# Designing a minibinder for the SOUL heme-binding protein

The target is the SOUL heme-binding protein from Candidatus Pelagibacterales.

Target sequence: MKKFLSIVFLSLIITSNSMSYEEANYEVVKKNEVYEIRKYSDRLAIETDISNEGNSFRKLFNYISGNNTKNEEIKMTTPVTQMEKKGNMTMQFYLPSRFNKENIPSPSNPDVKILNIKGGYYAVIRYSGRASDKNFIKHKSILENELKKDNMIILSPPIKATYDGPFTLPMNRRNEAMFEINIKNKGEI

Starting binder sequence: DDEFFTPEEMPLFLELKEIAKEIEERMKRGELTGKEELKFFEVLFAMFIGEDDLAKDLEILREI

Co-folded model of the target and the binder:
């Protein structure tokens, strides 16, 4: 059963570019020609370090496919994020909003960790094209420079967010670079 | 730049998609080894995050 359901779930990723995945709710509190500021609530995620083996995605995918203590299948969400933590690159899958600390199944793989991502304000630039590191670095730099011009305090490393499956044409991709930011005055945008 | 596919990359991308569909069907039938599944997921991940070498990925999938 577990492998059969994993194969069906993977098939939806490979063959359906129009598949609607849950995305965490946010409020757009300000938007300009370059970026927007989003307010996110607390979110649960699973996380693993990105290794030289290139298997981080598979570890997280296996968790949502039932490699957890409840053998529970969990629908994939968007985005998948990558960011540096403590000198290591990490990857996150966000859990559907129905989960909380009381009902989230524990990972069976010790390399997979449950993370509570505290709510806060994020500056986000959206761009198309390949999700390559080069394209990300270009747009992350645009965002960072605009935030400095706007006197925003950056609280996080750059966050790479990918929204589309592996066989999405670059022109149709939604990519985002993000920073968590501190809004110095309440209500100031 | 590498933001979009070159004319040379587009045919490779399309072939990768077709071969990946064939490998997926074999996986559904239980015909892949664990090692083959790992290689398949590694290519899917590389393409998902845009850190792919399409020619190299195609060679990997052809061996599955």
């Amino acid at each position: 059963m577990k492998k059969f359901l994993s194969i069906v779930f993977l098939s939806l990723i490979i063959t359906s570019n129009s598949m609607s995945y849950e995305e965490a709710n946010y409020e757009v509190v300000k938007k300009n020609e370059v970026y927007e500021i989003r307010k996110y609530s607390d979110r649960l995620a699973i996380e693993t370090d990105i290794s030289n083996e290139g298997n981080s995605f598979r570890k997280l995918f296996n968790y949502i496919s039932g490699n957890n203590t409840k053998n529970e299948e969990i629908k994939m969400t968007t985005p998948v994020t990558q960011m540096e933590k403590k000198g290591n690159m990490t990857m996150q899958f966000y859990l559907p909003s129905r989960f909380n600390k009381e009902n989230i199944p524990s990972p069976s793989n010790p390399d997979v960790k449950i993370l509570n991502i505290k709510g806060g304000y994020y500056a986000v630039i959206r761009y198309s094209g390949r999700a390559s590191d080069k394209n990300f670095i270009k747009h992350k730099s645009i965002l960072e420079n605009e935030l400095k011009k706007d006197n925003m305090i950056i609280l996080s490393p750059p966050i790479k967010a990918t929204y589309d499956g592996p066989f999405t044409l670059p022109m149709n991709r939604r990519n985002e670079a993000m920073f968590e930011i501190n809004i110095k005055n309440k209500g100031e945008i | 730049d590498d933001e979009f596919f070159t004319p040379e990359e587009m045919p490779l991308f399309l072939e990768l998609k077709e071969i990946a569909k064939e490998i997926e069907e074999r996986m559904k039938r239980g015909e892949l080894t664990g090692k083959e599944e790992l290689k398949f997921f590694e290519v899917l991940f590389a393409m998902f995050i845009g850190e792919d070498d399409l020619a190299k990925d195609l060679e990997i999938l052809r061996e599955i």

All structures and binding changes here are computed predictions, not laboratory measurements.

## Round 1

The starting binder, the first parent sequence, receives arginine in place of Glu3, aspartate in place of Phe5 and aspartate in place of Glu24. Predicted affinity falls sharply.

In the binder's N-terminal loop, Arg3 loses glutamate's salt bridge to target Lys138, and Asp5 loses the ring's packing against target Arg130, Leu169 and Pro170. In helix 1, Asp24 no longer reaches target Ile14, and the binder shifts. Charge reversal and lost nonpolar surface are both plausible causes. The parent sequence stays.

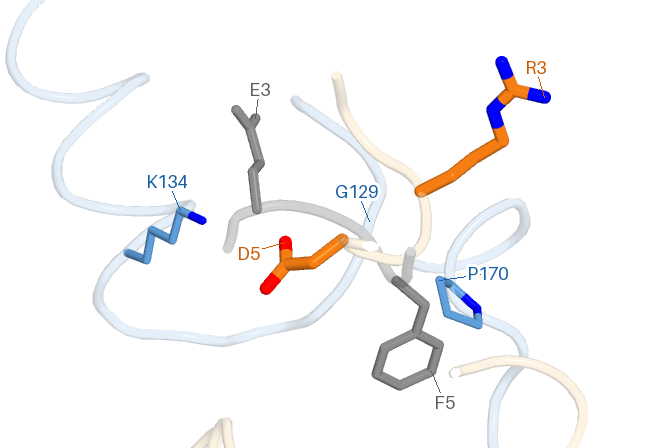
Arginine in place of Glu3 and aspartate in place of Phe5, with the old binder overlaid on the new pose (old side chains gray, new orange, target Gly129, Lys134 and Pro170 blue). Dashes in these pictures mark polar contacts in a single prediction; some don't hold up in repeat predictions, and the text doesn't count them.

## Round 2

Threonine in place of Asp2, tyrosine in place of Glu42 and tryptophan in place of Ile49 are together expected to hurt binding.

Thr2 gives up contacts with target Ser132 and Lys134, while position 42 makes no lasting contact either way. At the end of helix 2, Trp49 gains packing against target Val80, Gln82, Met91 and Lys160, so added contact does not guarantee a better prediction. None is kept.

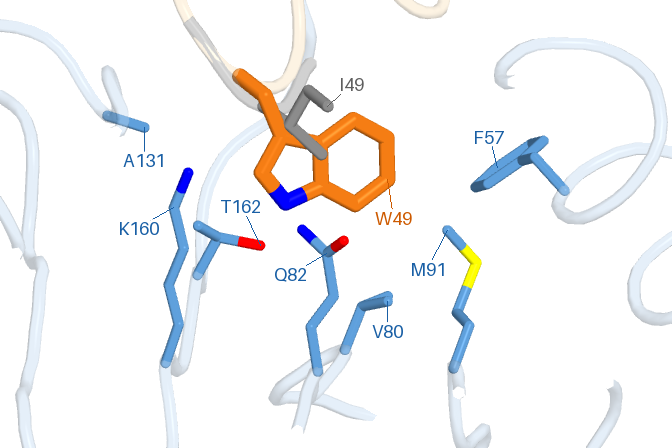
Tryptophan in place of Ile49, with target Val80, Gln82, Met91 and Lys160.

## Round 3

With glutamate in place of Asp2, valine in place of Glu9 and valine in place of Phe48, predicted affinity decreases greatly.

The variant cannot be placed reliably, so its contacts are unknown. In the parent sequence, which is retained, Glu9 pairs with target Arg130, and Phe48 in helix 2 sits among target Phe57, Val80, Thr162 and Pro166. Valine is probably too small for that pocket.

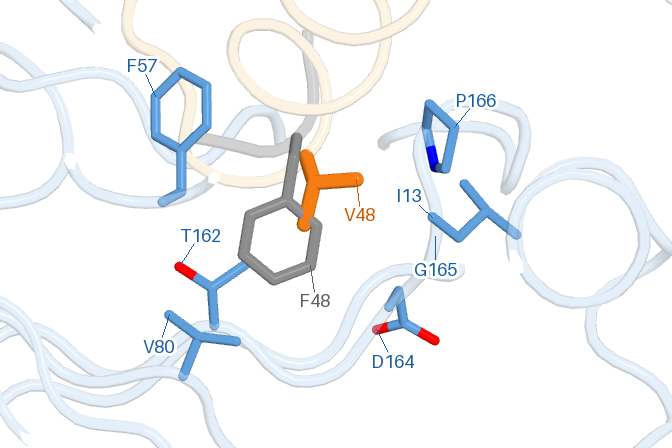
Valine in place of Phe48, with target Phe57, Val80, Thr162 and Pro166.

## Round 4

This round puts tyrosine in place of Phe4, tryptophan in place of Phe41 and glutamate in place of Asp52. Predicted affinity rises.

Tyr4 preserves the ring's packing against target Gly129, Pro170 and Met171 and adds a hydrogen bond to target Ser128. In helix 2, the broader Trp41 keeps target Arg58 and Phe61 while exchanging Leu10 for Phe57. Glu52 maintains the salt bridge to target Arg130. Either aromatic substitution could explain the gain, and all three enter the parent sequence.

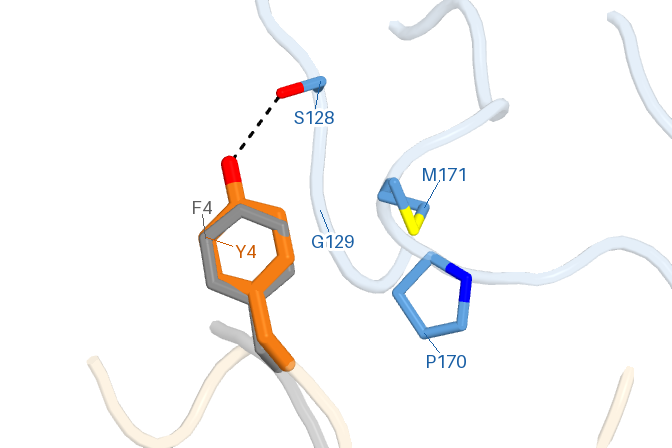
Tyrosine in place of Phe4, with target Ser128, Gly129, Pro170 and Met171.

## Round 5

A variant with proline in place of Leu16, valine in place of Leu44 and lysine in place of Glu51 is predicted to bind far more weakly.

No dependable model of the complex emerges. Both leucines rest against target Phe167 in the parent sequence. Proline may disrupt helix 1, and valine may fall short of that ring from helix 2. The variant is dropped.

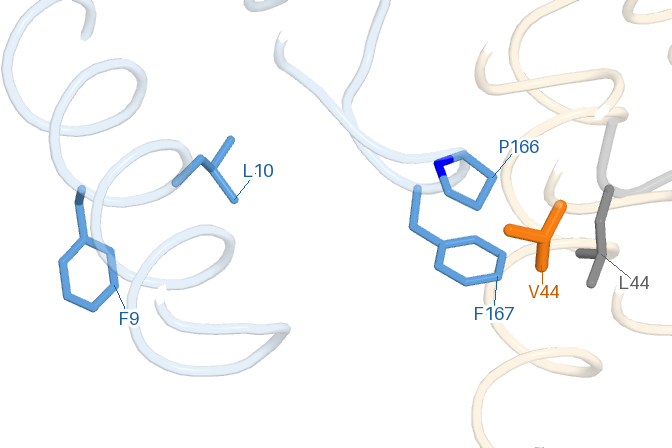
Valine in place of Leu44, with target Leu10, Pro166 and Phe167.

## Round 6

Isoleucine in place of Tyr4, leucine in place of Glu37 and isoleucine in place of Glu51 are expected to reduce affinity substantially.

Ile4 loses tyrosine's packing and its hydrogen bond to target Ser128, making only a backbone bond to target Arg130. In the loop after helix 2, Ile51 loses contact with target Ser132 and Asp133. Position 37 hardly touches the target beforehand, so the loop substitutions seem likelier causes. The parent sequence stands.

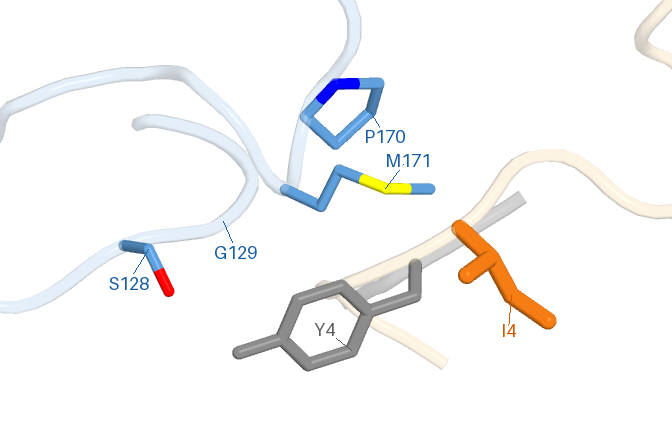
Isoleucine in place of Tyr4, with target Ser128, Gly129, Pro170 and Met171.

## Round 7

The binder takes methionine in place of Leu16, aspartate in place of Arg29 and glutamine in place of Trp41, and predicted affinity falls.

Gln41 hydrogen-bonds to target Arg58 but leaves target Phe57 and Phe61, probably a poor trade on an aromatic patch. Met16 only grazes target Phe167, and position 29 has no steady partner. Nothing carries forward.

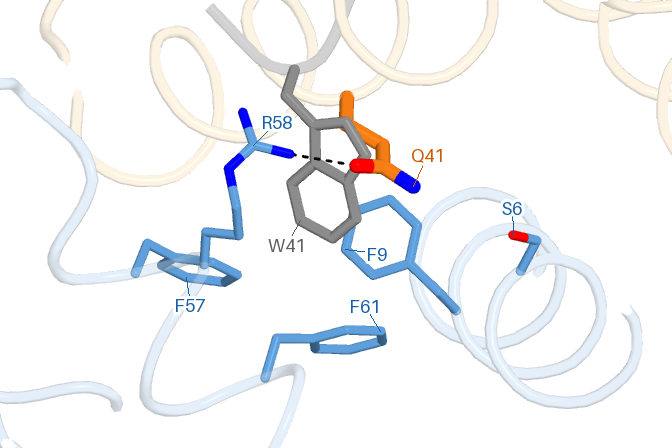
Glutamine in place of Trp41, with target Phe57, Arg58 and Phe61.

## Round 8

Alanine in place of Phe48 and leucine in place of Gly50 are expected to hurt binding severely.

Of the pocket around Phe48, alanine reaches only target Pro166, presumably leaving nonpolar space unfilled. Leu50 loses glycine's backbone hydrogen bond to target Arg130 and merely brushes target Gln82. Both substitutions are discarded.

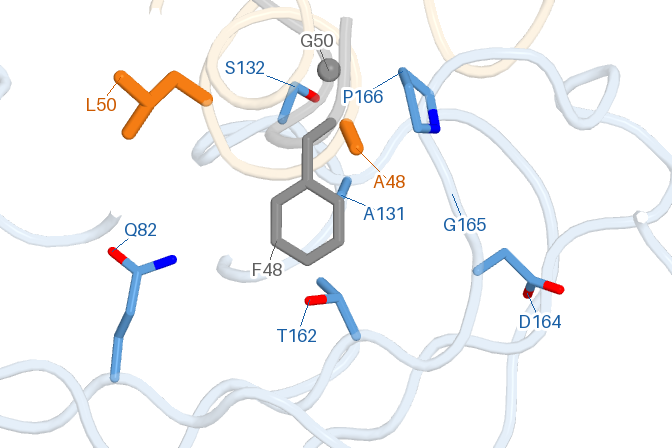
Alanine in place of Phe48 and leucine in place of Gly50, with target Gln82, Thr162 and Pro166.

## Round 9

The substitutions are lysine in place of Leu44, proline in place of Glu51 and tryptophan in place of Glu52. Predicted affinity decreases steeply.

Lys44 loses the packing against target Leu10 and Phe167, a surface that probably suits a charge poorly. Pro51 drops the hydrogen bond to the target Asp133 backbone. Trp52 exchanges the salt bridge with target Arg130 for contact with target Pro170, and the binder moves. The parent sequence is unchanged.

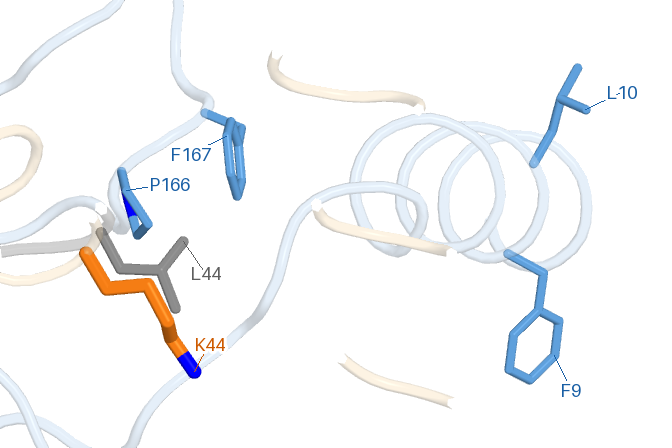
Lysine in place of Leu44, with target Leu10, Pro166 and Phe167.

## Round 10

With glutamine in place of Gly50 and glutamine in place of Glu52, predicted affinity stays about level.

Both positions release target Arg130, and Gln52 bonds to the target Pro166 backbone instead. As the binder shifts, its Asp1 and Asp2 gain backbone hydrogen bonds to target Arg130, which may compensate. The Glu52 salt bridge therefore looks replaceable, though the parent sequence is retained.

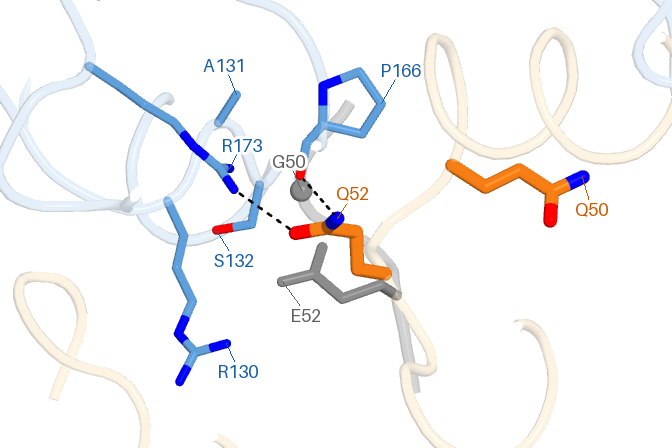
Glutamine in place of both Gly50 and Glu52, with target Arg130, Ser132 and Pro166.

## Round 11

Given serine in place of Tyr4, glycine in place of Phe5 and lysine in place of Leu38, the design is predicted to bind more weakly.

Ser4 and Gly5 only skim the surface around target Pro170 that the rings cover in the parent sequence, and the bond to target Ser128 disappears. Position 38 remains marginal beside target Arg58, so lost loop packing is the likelier cause. The set is rejected.

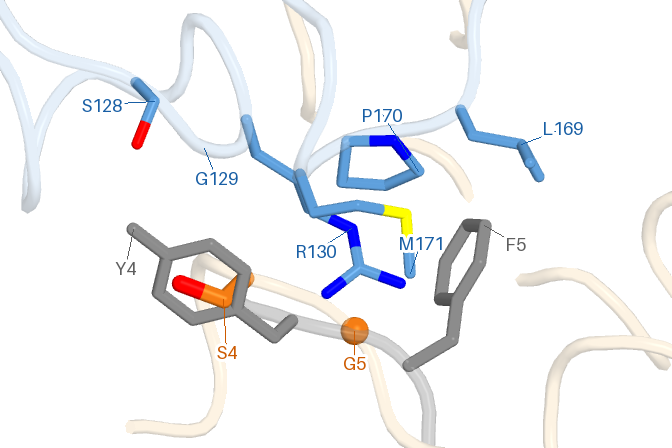
Serine in place of Tyr4 and glycine in place of Phe5, with target Ser128, Pro170 and Met171.

## Round 12

Tyrosine in place of Asp2, lysine in place of Trp41 and lysine in place of Phe48 are expected to reduce affinity.

Tyr2 forfeits the salt bridge to target Lys134, and Lys41 keeps only target Phe61. With the binder repositioned, Lys48 touches target Met76 and bonds to the target Asp164 backbone, which may partly offset losing the ring's contacts. The parent sequence stays.

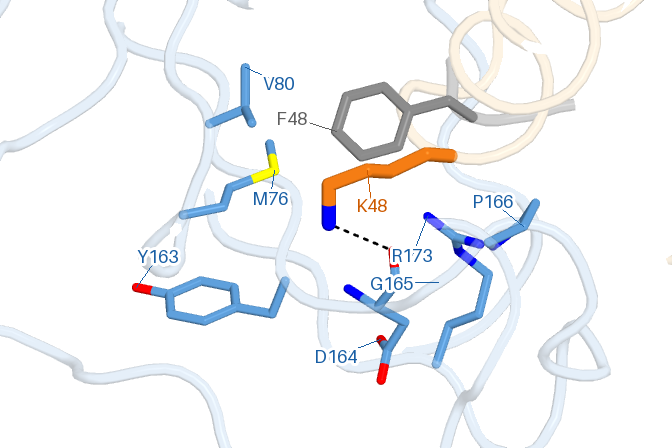
Lysine in place of Phe48, with target Met76, Asp164 and Arg173.

## Round 13

Methionine in place of Phe5 and tyrosine in place of Phe45 are expected to enhance affinity.

Met5 lies against target Pro170, as phenylalanine does. In helix 2, Tyr45 keeps target Phe57 and Met91 and adds target Asn55, a polar neighbor that may suit its hydroxyl. Backbone bonds to target Arg130 appear at binder positions 2 and 4 and vanish at 50 and 52. These contacts single out neither substitution, and both join the parent sequence.

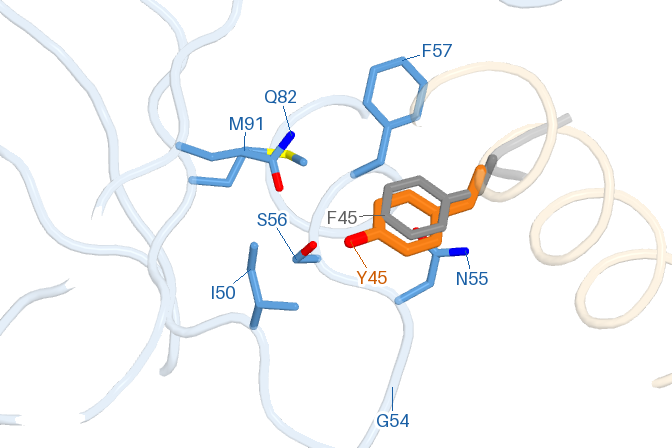
Tyrosine in place of Phe45, with target Asn55, Phe57 and Met91.

## Round 14

Arginine in place of Glu3 is paired with valine in place of Phe48, and predicted affinity falls a long way.

Val48 still touches target Phe57 and Pro166 but misses Val80 and Thr162, again suggesting an underfilled pocket. Arg3 leaves target Arg130 and Asn135 for target Ser128, Gly129 and Met171, while binder Tyr4 loses its bond to that serine. Neither is kept.

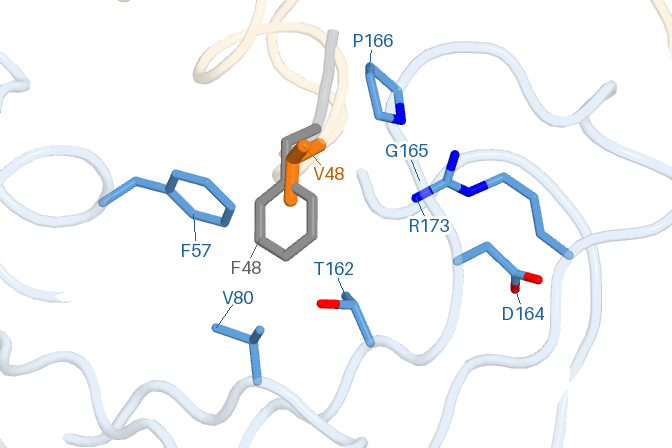
Valine in place of Phe48, with target Phe57, Val80, Thr162 and Pro166.

## Round 15

With phenylalanine in place of Met5 and methionine in place of Trp41, the design is predicted to bind more weakly.

Phe5 adds contact with target Leu169. Met41 abandons target Phe57, Arg58 and Phe61 for target Phe9 and Leu10, suggesting that this patch needs a broad ring as well as hydrophobicity. The parent sequence stands.

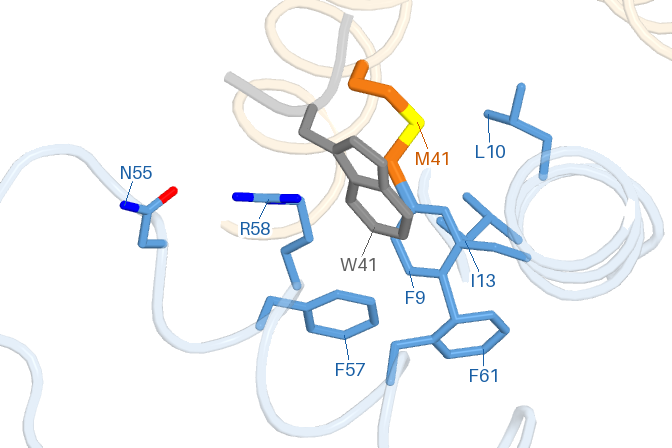
Methionine in place of Trp41, with target Phe9, Leu10, Phe57, Arg58 and Phe61.

## Round 16

This round puts aspartate in place of Glu3, tyrosine in place of Met5 and serine in place of Ile49. Predicted affinity increases.

Asp3 holds on to target Arg130 and Asn135 and adds a salt bridge to target Lys138. Tyr5 covers target Leu169 as well as Pro170. Ser49 replaces glancing contacts with a backbone-to-backbone hydrogen bond to target Ser132. Each could contribute, and all three enter the parent sequence.

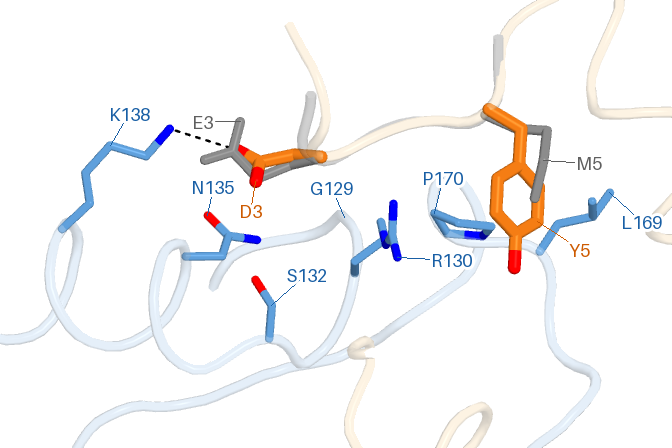
Aspartate in place of Glu3 and tyrosine in place of Met5, with target Arg130, Asn135, Lys138, Leu169 and Pro170.

## Round 17

Phenylalanine in place of Met47 and lysine in place of Glu51 are expected to hurt binding.

In helix 2, Phe47 leaves target Phe167 and reaches target Thr162, perhaps crowding binder Phe48. The binder shifts, and its Lys17 and Leu44 also lose target Phe167. Lys51 removes a like-charge pairing with target Asp133 but finds no lasting contact. Both are dropped.

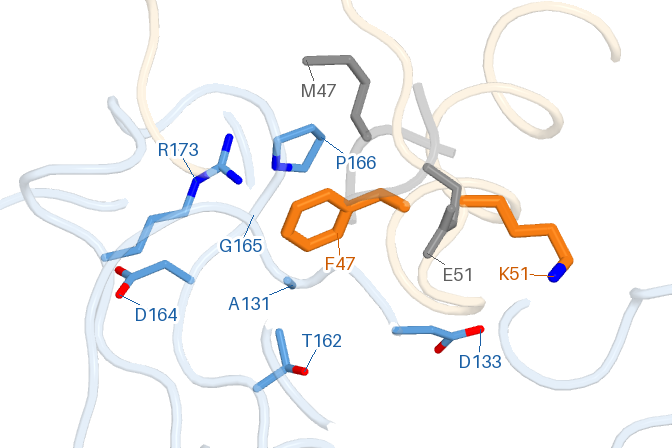
Phenylalanine in place of Met47 and lysine in place of Glu51, with target Asp133, Thr162, Pro166 and Arg173.

## The resulting design

The best design comes from round 16 and is predicted to bind far more tightly than the starting binder, with a confidently modelled interface. Its new residues are Asp3, Tyr4, Tyr5, Trp41, Tyr45, Ser49 and Glu52.

Final binder sequence: DDDYYTPEEMPLFLELKEIAKEIEERMKRGELTGKEELKFWEVLYAMFSGEEDLAKDLEILREI

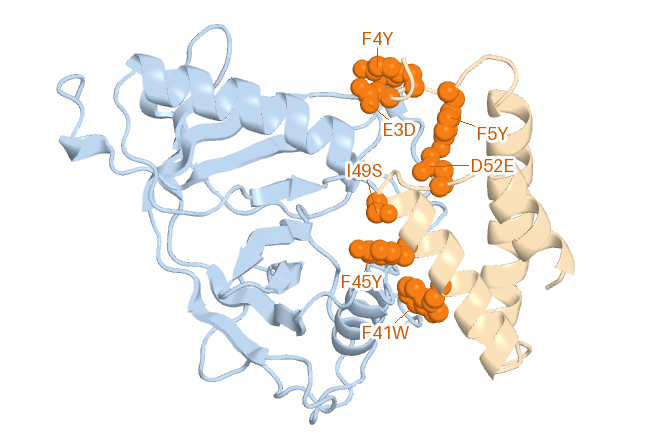
The final complex, with the target pale blue, the binder pale orange and side chains that differ from the start as orange spheres.

## What the predictions favor

Substitutions always come in groups, so preferences at single positions are inferences. On binder helix 2, the predictions favor aromatic rings around target Phe57: tryptophan at 41, tyrosine at 45 and phenylalanine at 48, which also reaches target Val80 and Thr162. Nonpolar Leu44 and Met47 join binder helix 1 around target Phe167, while a small serine suffices at 49.

In the binder's N-terminal loop, they favor acidic residues at 2 and 3, facing target Lys134 and Lys138. Tyrosine suits position 4 by combining packing with a hydrogen bond, and position 5 prefers a sizable side chain against target Pro170. After helix 2, binder Glu51 is best retained despite nearby target Asp133, whereas positions 50 and 52 tolerate a pair of glutamines.

The predictions argue against arginine at 3, small residues at 4 and 5, valine or lysine at 44, and any loss of the rings at 41 and 48.